A nanobody against the greasy and charged surface of a bacterial DUF2283 protein

The target was a DUF2283 domain-containing protein from bacteria, and the binder was a nanobody, a single antibody domain that reaches its partner mainly through three loops, CDR1, CDR2 and CDR3. The site posed a mixed chemical problem. Greasy side chains invite greasy partners, but acidic and other polar groups sit among them and need partners of their own. Every structure and every change in binding described here was computed by a model judging predicted interfaces; none was measured.

Target sequence: MRISYDSGVDALYIRLLDGEYQCRTLRLTDEISLNIGPGEELVGIEVLDAKAVFGKTVIAERGGRGAAAVELAHQIVADARRNNL

Starting nanobody sequence: QVQLVESGGGLVQAGGSLRLSCAASGSIDNFYAMGWYRQAPGKQRELVAAILSSGALIYADSVKGRFTLSRDNAKNTVYLQMNSLKPEDTAVYYCNVLATILYWGQGTQVTVSS

Predicted starting complex, target first:
């Protein structure tokens, strides 16, 4: 798992699979998109507004759809760390 | 391997209701979310609703208050209750399981006539 962050636009990219994939983007929320490989692999996660998404208490203050989307991103990252770190 | 079996699509007049069902066959040990996407002709596939393995829910803004997603954990089945249907809801609806591989159903057509 590789993580890159663009501080200029506050965007995070979480790469779950190494290699060259021709990905399509599947939008989950305004902040979170999935990059899907040709074999339906979850290749990566794009996170906009990343400081708000991964901030310590900002998740609770967003509420609703935003909070669930952030929980999903955390769950996927935690699972990737258990299996590939 | 997971196979998804969908049912409940069809033709309905605006203001009507439909209930979609999706049953997952096989064992899903480590899924992140289950739910529904839709794709209208010439449009990109978009999320309609998802339920996380925790039970937390995500809805597209366009369906909030009209659609309800629920899950029967014992049967690995999700249901989408679609109320107050609009012509804009016309699409092929796909069941999805999000894990390290994405699993998709065959799609079921929903057509809402005015």
């Amino acid at each position: 798992m590789r993580i890159s962050y663009d501080s200029g636009v506050d965007a995070l990219y979480i790469r779950l699979l190494d290699g060259e994939y021709q990905c399509r983007t599947l939008r989950l929320t305004d902040e979170i998109s999935l990059n899907i490989g040709p074999g339906e692999e979850l290749v990566g996660i794009e996170v906009l507004d990343a400081k708000a998404v991964f901030g310590k208490t900002v998740i609770a203050e967003r509420g609703g759809r935003g909070a669930a989307a952030v929980e999903l991103a955390h769950q996927i990252v935690a699972d990737a760390r258990r299996n590939n770190l | 391997q997971v196979q998804l079996v969908e049912s409940g699509g069809g033709l309905v007049q605006a203001g009507g209701s439909l209930r979609l069902s999706c049953a997952a066959s096989g064992s899903i040990d480590n899924f992140y979310a289950m739910g529904w996407y839709r794709q209208a002709p010439g449009k990109q596939r978009e999320l309609v609703a998802a339920i996380l393995s925790s039970g937390a829910l995500i809805y597209a803004d366009s369906v909030k208050g009209r659609f309800t997603l629920s899950r029967d954990n014992a049967k690995n089945t999700v249901y989408l209750q679609m109320n107050s249907l609009k012509p804009e809801d016309t699409a092929v609806y796909y069941c999805n399981v999000l894990a390290t591989i994405l699993y998709w159903g065959q799609g079921t057509q929903v057509t809402v006539s005015s």

Residues are numbered sequentially along each chain. On the target, helical residues Arg65, Ala68, Ala69, Glu71, Leu72, Gln75, Ile76 and Asp79 formed one side of the site. Strand residues Leu26, Leu34 and Ile36, with loop residues Leu28, Glu40, Glu41 and Leu42, formed the other. In the starting model, the binder's CDR1 and CDR2 mostly met the helices, while CDR3 met the strands and the acidic loop. This starting nanobody was the first baseline.

Trial 1 made three mutations in CDR2: valine in place of Ala56, isoleucine in place of Leu57 and glycine in place of Ile58. Ile58 had rested on the target's Arg65 and Ala68, while Ala56 and Leu57 made only slight contact with the helix. The consequence for complex formation with the target was a large predicted loss, and the baseline stayed. The model gave no reliable placement for the variant, so its new contacts cannot be read. Glycine has no side chain to replace the greasy one at 58, which probably contributed.

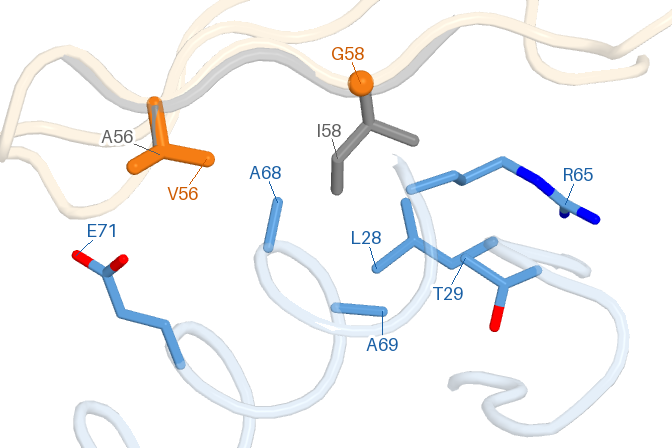
Glycine in place of Ile58 and valine in place of Ala56, laid onto the earlier design's pose near the target's Arg65, Ala68 and Glu71, with the old side chains gray, the new ones orange and the target's residues blue. Each close-up shows one of several predicted models, with close polar atoms joined by dashes; only those that persist from model to model count as bonds in the text.

Trial 2 put arginine in place of Tyr59, at the end of CDR2, where the tyrosine had only grazed the target's Arg65. Under this mutation, predicted affinity for the target went up, and the variant became the baseline. Arg59 still only grazed Arg65, a residue of like charge, so its own contacts do not explain the gain. The neighboring Ile58 picked up contact with the target's Ala69.

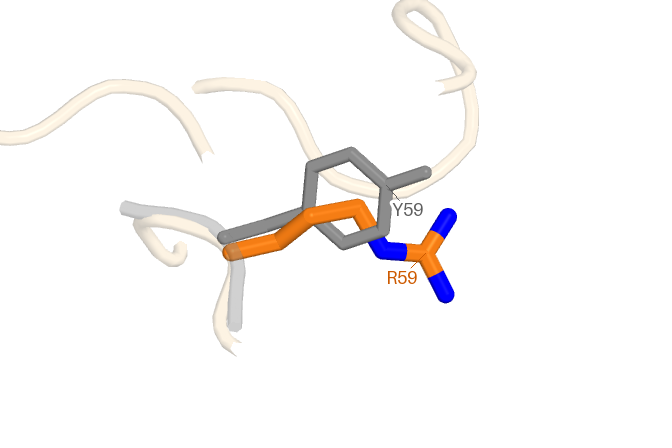
Arginine in place of Tyr59, with no target residue close enough to be drawn.

Trial 3 placed arginine in place of Ser54 and tyrosine in place of Ala56, both in CDR2. Ser54 had hydrogen-bonded to the target's Glu71, and Ala56 had lightly touched Ala68 and Glu71. In this binder, the pair was predicted to reduce binding greatly, and the baseline stayed. Arg54 did form a salt bridge with Glu71, and Tyr56 lay against the same residue. Elsewhere, Ile58 lost Ala69 and the binder's Leu102 lost Leu42. The new contacts look favorable on paper, so they do not account for so large a drop.

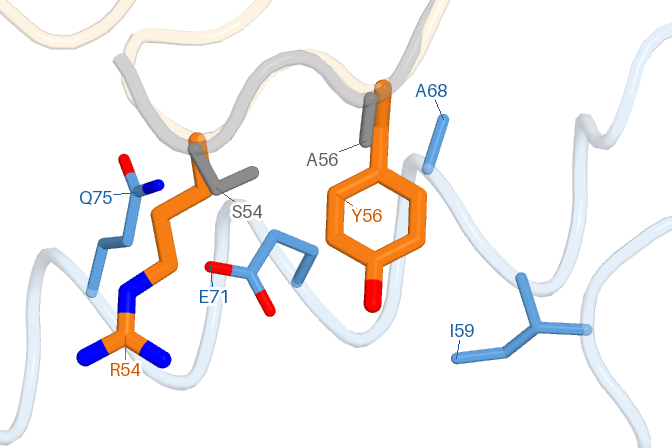
Tyrosine in place of Ala56 and arginine in place of Ser54, near the target's Ala68, Glu71 and Gln75.

Trial 4 made one mutation in CDR3, lysine in place of Ile101, which had rested on the target's Glu40 and Glu41. The change appeared to impair binding to the target severely, by the model's prediction, and the baseline stayed. Lys101 kept contact with both glutamates, and its positive charge should suit them. The one recorded loss was between the binder's Leu102 and the target's Leu42, which may be part of the cost but hardly explains all of it.

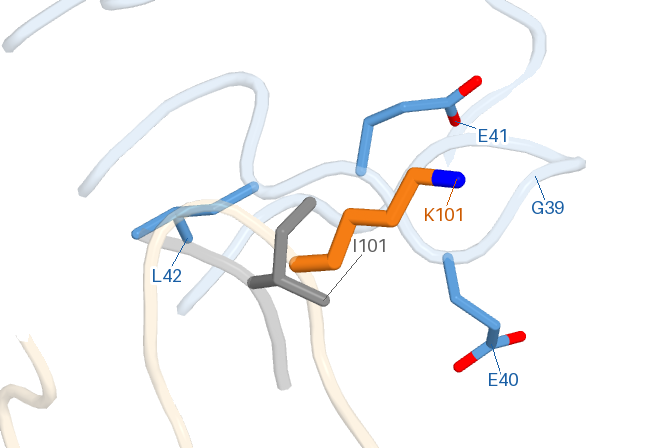
Lysine in place of Ile101, near the target's Glu40, Glu41 and Leu42.

Trial 5 combined glutamate in place of Ser54 in CDR2 with tyrosine in place of Leu102 in CDR3. Ser54 had hydrogen-bonded to the target's Glu71. Leu102 had rested on Ile36 and Leu42, while its backbone hydrogen-bonded to the backbone of Glu40. For complex formation with the target, the predicted consequence was a large loss, and the baseline stayed. No trustworthy pose emerged. A glutamate facing Glu71 probably brought repulsion between like charges, though the share due to Tyr102 is unknown.

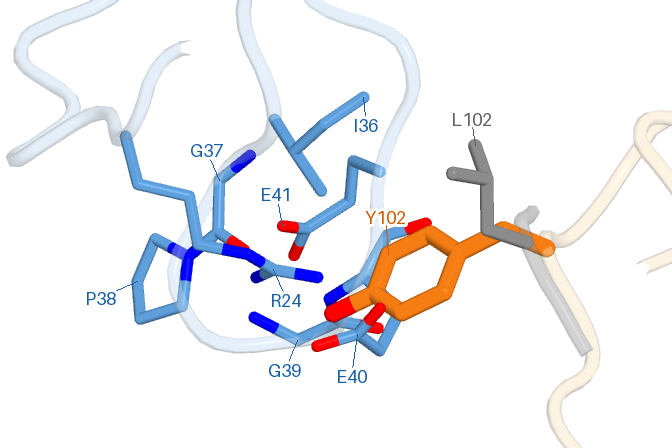
Tyrosine in place of Leu102, laid onto the earlier design's pose near the target's Ile36, Glu40 and Glu41.

Trial 6 put arginine in place of Tyr32 in CDR1 and phenylalanine in place of Leu98 in CDR3. Tyr32 had lain against the target's Leu42, Gln75 and Ile76 and hydrogen-bonded to Asp79; Leu98 had touched Leu34, Leu42 and Leu72. Under these mutations, predicted affinity for the target went down sharply, and the baseline stayed. The model could not place the variant with confidence. Arginine carries a charge opposite to that of Asp79 but lacks tyrosine's aromatic ring, a likely handicap beside greasy residues.

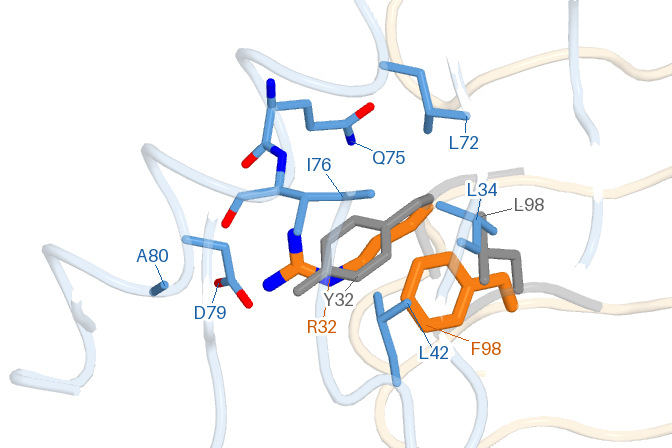
Arginine in place of Tyr32 and phenylalanine in place of Leu98, laid onto the earlier design's pose near the target's Leu34, Leu72, Ile76 and Asp79.

Trial 7 changed all three loops: histidine in place of Tyr32, isoleucine in place of Ser53 and threonine in place of Ile101. Tyr32 had the contacts just described, Ser53 had hydrogen-bonded to the target's Gln75, and Ile101 had rested on Glu40 and Glu41. In this binder, the three together were predicted to reduce binding by a wide margin, and the baseline stayed. His32 kept Ile76 and the hydrogen bond to Asp79 but lost Leu42 and Gln75. Ile53 touched Gln75 without a hydrogen bond, as expected of a side chain with no polar group, and Thr101 reached only Glu40. A new hydrogen bond from the binder's Asn30 to the target's Asn83 did not make up the difference.

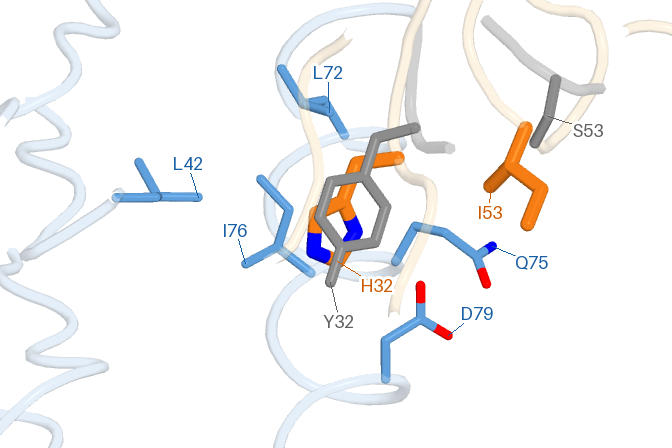
Histidine in place of Tyr32 and isoleucine in place of Ser53, near the target's Leu42, Gln75, Ile76 and Asp79.

Trial 8 paired threonine in place of Phe31 in CDR1 with lysine in place of Ile101. Phe31 had made only slight contact with the target's Gln75, while Ile101 had rested on the two glutamates. The pair appeared to impair binding to the target badly, again as a prediction, and the baseline stayed. No dependable pose was available. Lysine at 101 had already fared badly alone, so the effect of Thr31 cannot be separated.

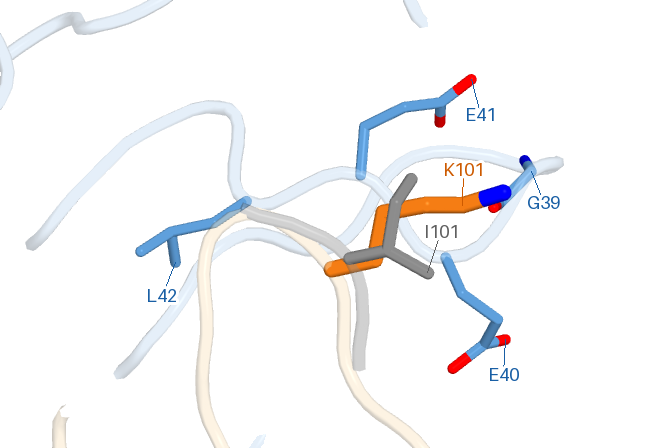
Lysine in place of Ile101, near the target's Gly39, Glu40, Glu41 and Leu42.

Trial 9 introduced glycine in place of Ser53, isoleucine in place of Leu57 and leucine in place of Ile101. Ser53 had hydrogen-bonded to the target's Gln75, Leu57 had grazed Gly64 and Ala68, and Ile101 had touched Glu40 and Glu41. The consequence for complex formation was another large predicted loss, and the baseline stayed. Gly53, having no side chain, lost its partner. Ile57 behaved much as before, and Leu101 kept only Glu41. The missing polar group at 53 probably hurt, but no single mutation can be blamed.

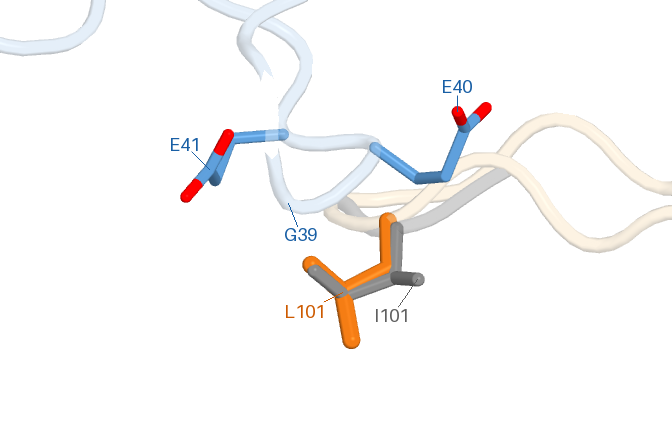
Leucine in place of Ile101, near the target's Gly39, Glu40 and Glu41.

Trial 10 set phenylalanine in place of Tyr32 and valine in place of Ala99 in CDR3. Tyr32 had its broad contacts and its hydrogen bond to the target's Asp79; Ala99 had only brushed Leu42. Under this pair, predicted affinity for the target went down greatly, and the baseline stayed. The variant had no reliable pose. Phenylalanine keeps the ring but lacks the hydroxyl, so losing the polar link to Asp79 is a plausible part of the cost.

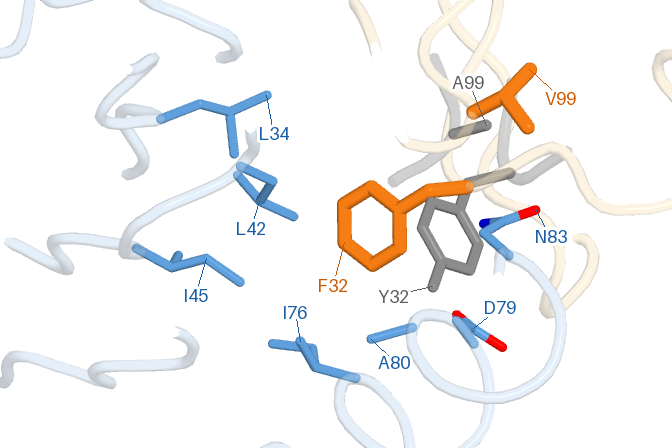
Phenylalanine in place of Tyr32 and valine in place of Ala99, near the target's Leu34, Leu42, Ile76 and Asp79.

Trial 11 tested isoleucine in place of Leu102 alone. Leu102 had rested on the target's Ile36 and Leu42, with its backbone bonded to that of Glu40. In this binder, the mutation was predicted to reduce binding, though less drastically than the earlier losses, and the baseline stayed. Ile102 kept Ile36 and the backbone bond but exchanged Leu42 for Glu40. Losing a greasy neighbor for a charged one may explain the drop.

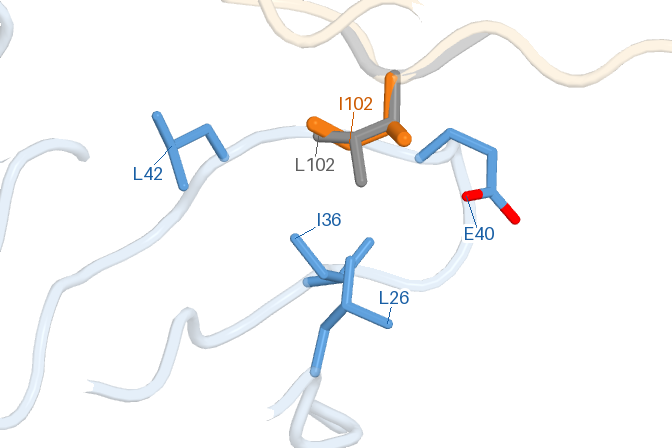
Isoleucine in place of Leu102, near the target's Leu26, Ile36, Glu40 and Leu42.

Trial 12 returned to CDR2 with serine in place of Ala56 and leucine in place of Ile58. Ala56 had barely met the target's Ala68 and Glu71, while Ile58 had rested on Ala68 and Ala69. The pair appeared to improve binding to the target, according to the model, and became the baseline. Ser56 hydrogen-bonded to Glu71, and Leu58 kept both alanines while adding Arg65. A small polar group facing a glutamate is a sensible match, but the two contributions were not separated.

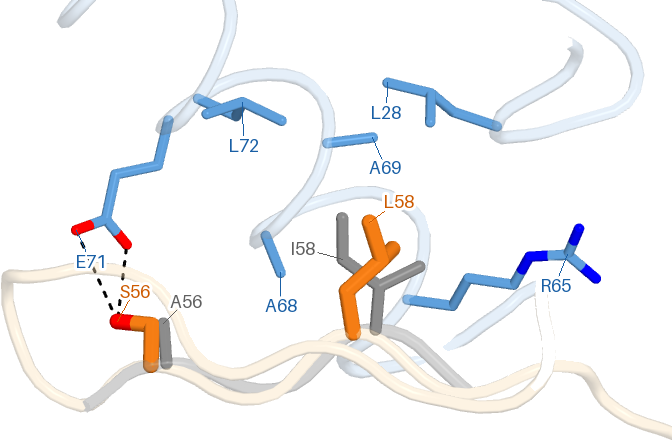
Leucine in place of Ile58 and serine in place of Ala56, near the target's Arg65, Ala68, Ala69 and Glu71.

Trial 13 combined arginine in place of Met34 in CDR1, lysine in place of Ala99 and isoleucine in place of Leu102. Met34 had no steady contact with the target, Ala99 only brushed Leu42, and Leu102 rested on Ile36 and Leu42. For complex formation, the predicted consequence was no real difference, and the baseline stayed. Arg34 still touched nothing steadily, Lys99 still only brushed Leu42, and Ile102 kept Ile36 and its backbone bond to Glu40. The contacts do not show why isoleucine at 102 cost less here than alone.

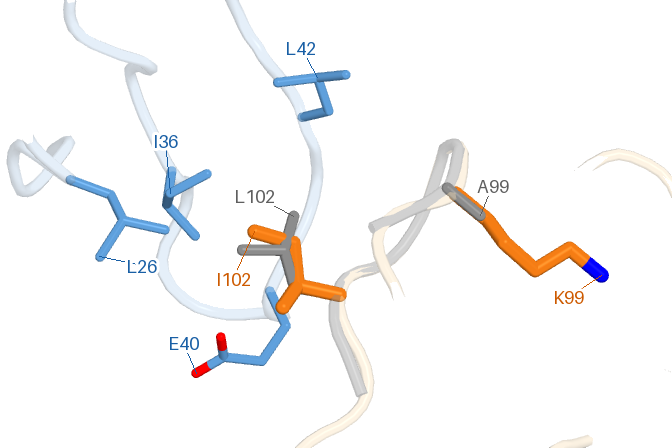
Isoleucine in place of Leu102 and lysine in place of Ala99, near the target's Leu26, Ile36, Glu40 and Leu42.

Trial 14 joined methionine in place of Ala33 in CDR1 with lysine in place of Ile101. Ala33 had only grazed the target's Leu72, and Ile101 had rested on Glu40 and Glu41. Under this pair, predicted affinity for the target held steady, and the baseline stayed. Met33 reached Leu28, Tyr32 gained Leu72, and the binder's Tyr37 hydrogen-bonded to the backbone of Arg27. Against that, Lys101 lost Glu41, Leu58 lost Arg65 and Leu102 lost Leu42. These gains and losses may have roughly cancelled.

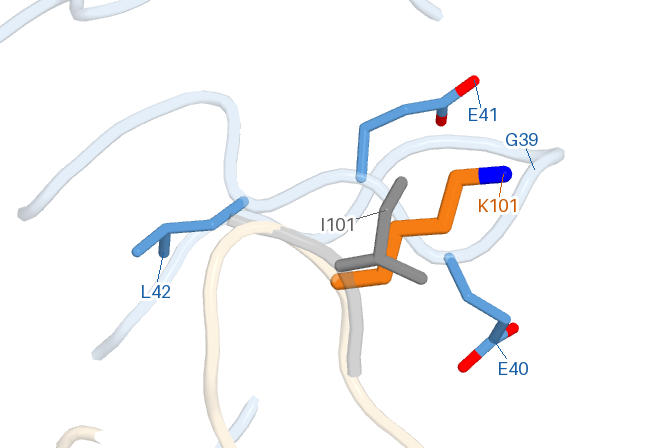
Lysine in place of Ile101, near the target's Gly39, Glu40, Glu41 and Leu42.

Trial 15 brought together methionine in place of Ala33, lysine in place of Ala99 and isoleucine in place of Leu102. The old residues had, in turn, grazed the target's Leu72, brushed Leu42, and rested on Ile36 and Leu42. In this binder, the trio was predicted to boost binding, and it became the baseline. Met33 lay against Leu28 and Leu72, and the bond from Tyr37 to the backbone of Arg27 appeared again. Lys99 changed little, and Ile102 touched Ile36 and Glu40. Some contacts with Leu28, Leu42 and Leu72 were lost elsewhere. Methionine's longer greasy side chain probably helped, though the trio was judged only as a whole.

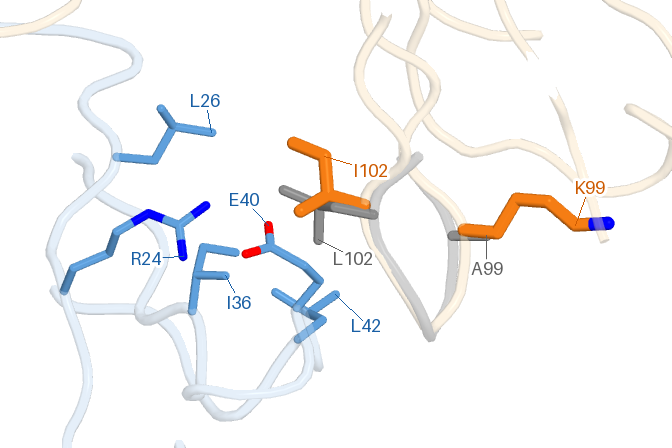
Isoleucine in place of Leu102 and lysine in place of Ala99, near the target's Leu26, Ile36, Glu40 and Leu42.

Trial 16 put tyrosine in place of Leu58 and glycine in place of Arg59. Leu58 had rested on the target's Ala68 and Ala69, and Arg59 had only grazed Arg65. The pair appeared to impair binding to the target heavily, in the model's estimate, and the baseline stayed. No firm pose was found. Tyrosine is bulkier and more polar than leucine, perhaps a poor match for two small alanines, but the part played by Gly59 is unresolved.

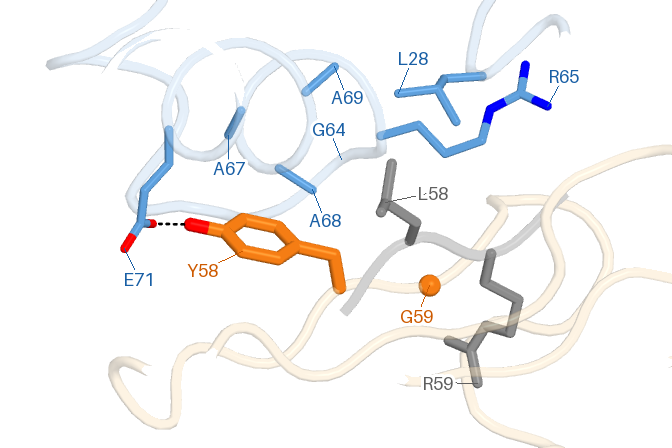
Tyrosine in place of Leu58 and glycine in place of Arg59, near the target's Arg65, Ala68, Ala69 and Glu71.

Trial 17 tested leucine in place of Arg59 alone, at the position that had only grazed the target's Arg65. The consequence for complex formation was no clear predicted difference, and the baseline stayed. Leu59 also only grazed Arg65, while the neighboring Leu58 gained contact with Leu28. A positive charge at 59 therefore seems unnecessary.

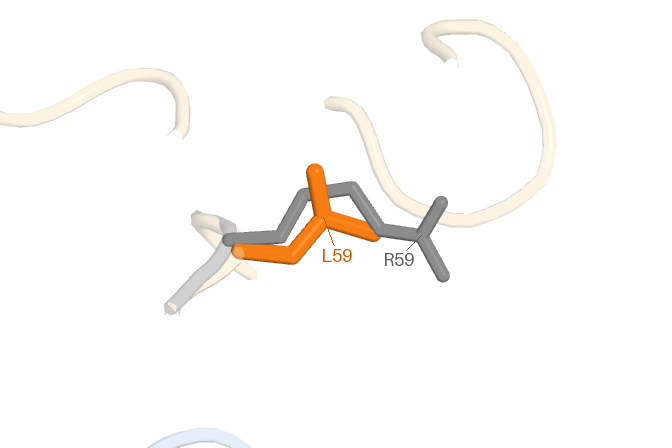
Leucine in place of Arg59, with no target residue close enough to be drawn.

The run ended with the design from trial 15 as the best overall, predicted to bind far better than the starting nanobody. It carried Met33, Ser56, Leu58, Arg59, Lys99 and Ile102.

Final nanobody sequence: QVQLVESGGGLVQAGGSLRLSCAASGSIDNFYMMGWYRQAPGKQRELVAAILSSGSLLRADSVKGRFTLSRDNAKNTVYLQMNSLKPEDTAVYYCNVLKTIIYWGQGTQVTVSS

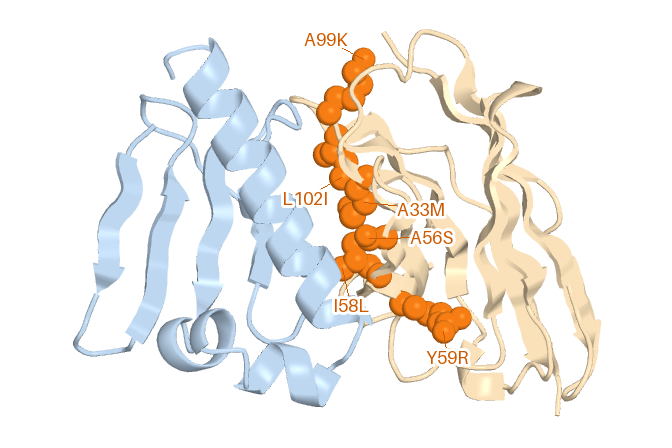
The whole final complex, with the target pale blue, the binder pale orange and the side chains that differ from the start shown as orange spheres.

For this target, the predictions favor a binder that matches each patch in kind. Against the helices, position 32 favors tyrosine, which offers both a ring for the greasy surface and a hydrogen bond to Asp79; arginine, histidine and phenylalanine all fared badly there, though always alongside other mutations. Position 58 favors a mid-sized greasy side chain over Ala68 and Ala69, while glycine and tyrosine appeared only in losing combinations. Serines at 53, 54 and 56 suit Gln75 and Glu71. Replacing the first two never helped, and a salt bridge to Glu71 did not rescue arginine at 54. Methionine at 33 looks promising beside Leu28 and Leu72, but was never tested alone.

Along the strands and acidic loop, isoleucine at 101 remains the safest choice. Lysine there was costly alone, yet neutral beside Met33 in a later baseline, so opposite charge is no guarantee of a gain. Position 102 wants a greasy side chain, but the choice between leucine and isoleucine depended on the surrounding design. At 59, arginine improved on tyrosine and leucine did equally well, for reasons the contacts leave open. Tyr37, Thr100 and Trp104 also hold predicted contacts, but were never varied. The mutations to avoid are those that strip a greasy or polar partner from the helix, or that set a negative charge against Glu71.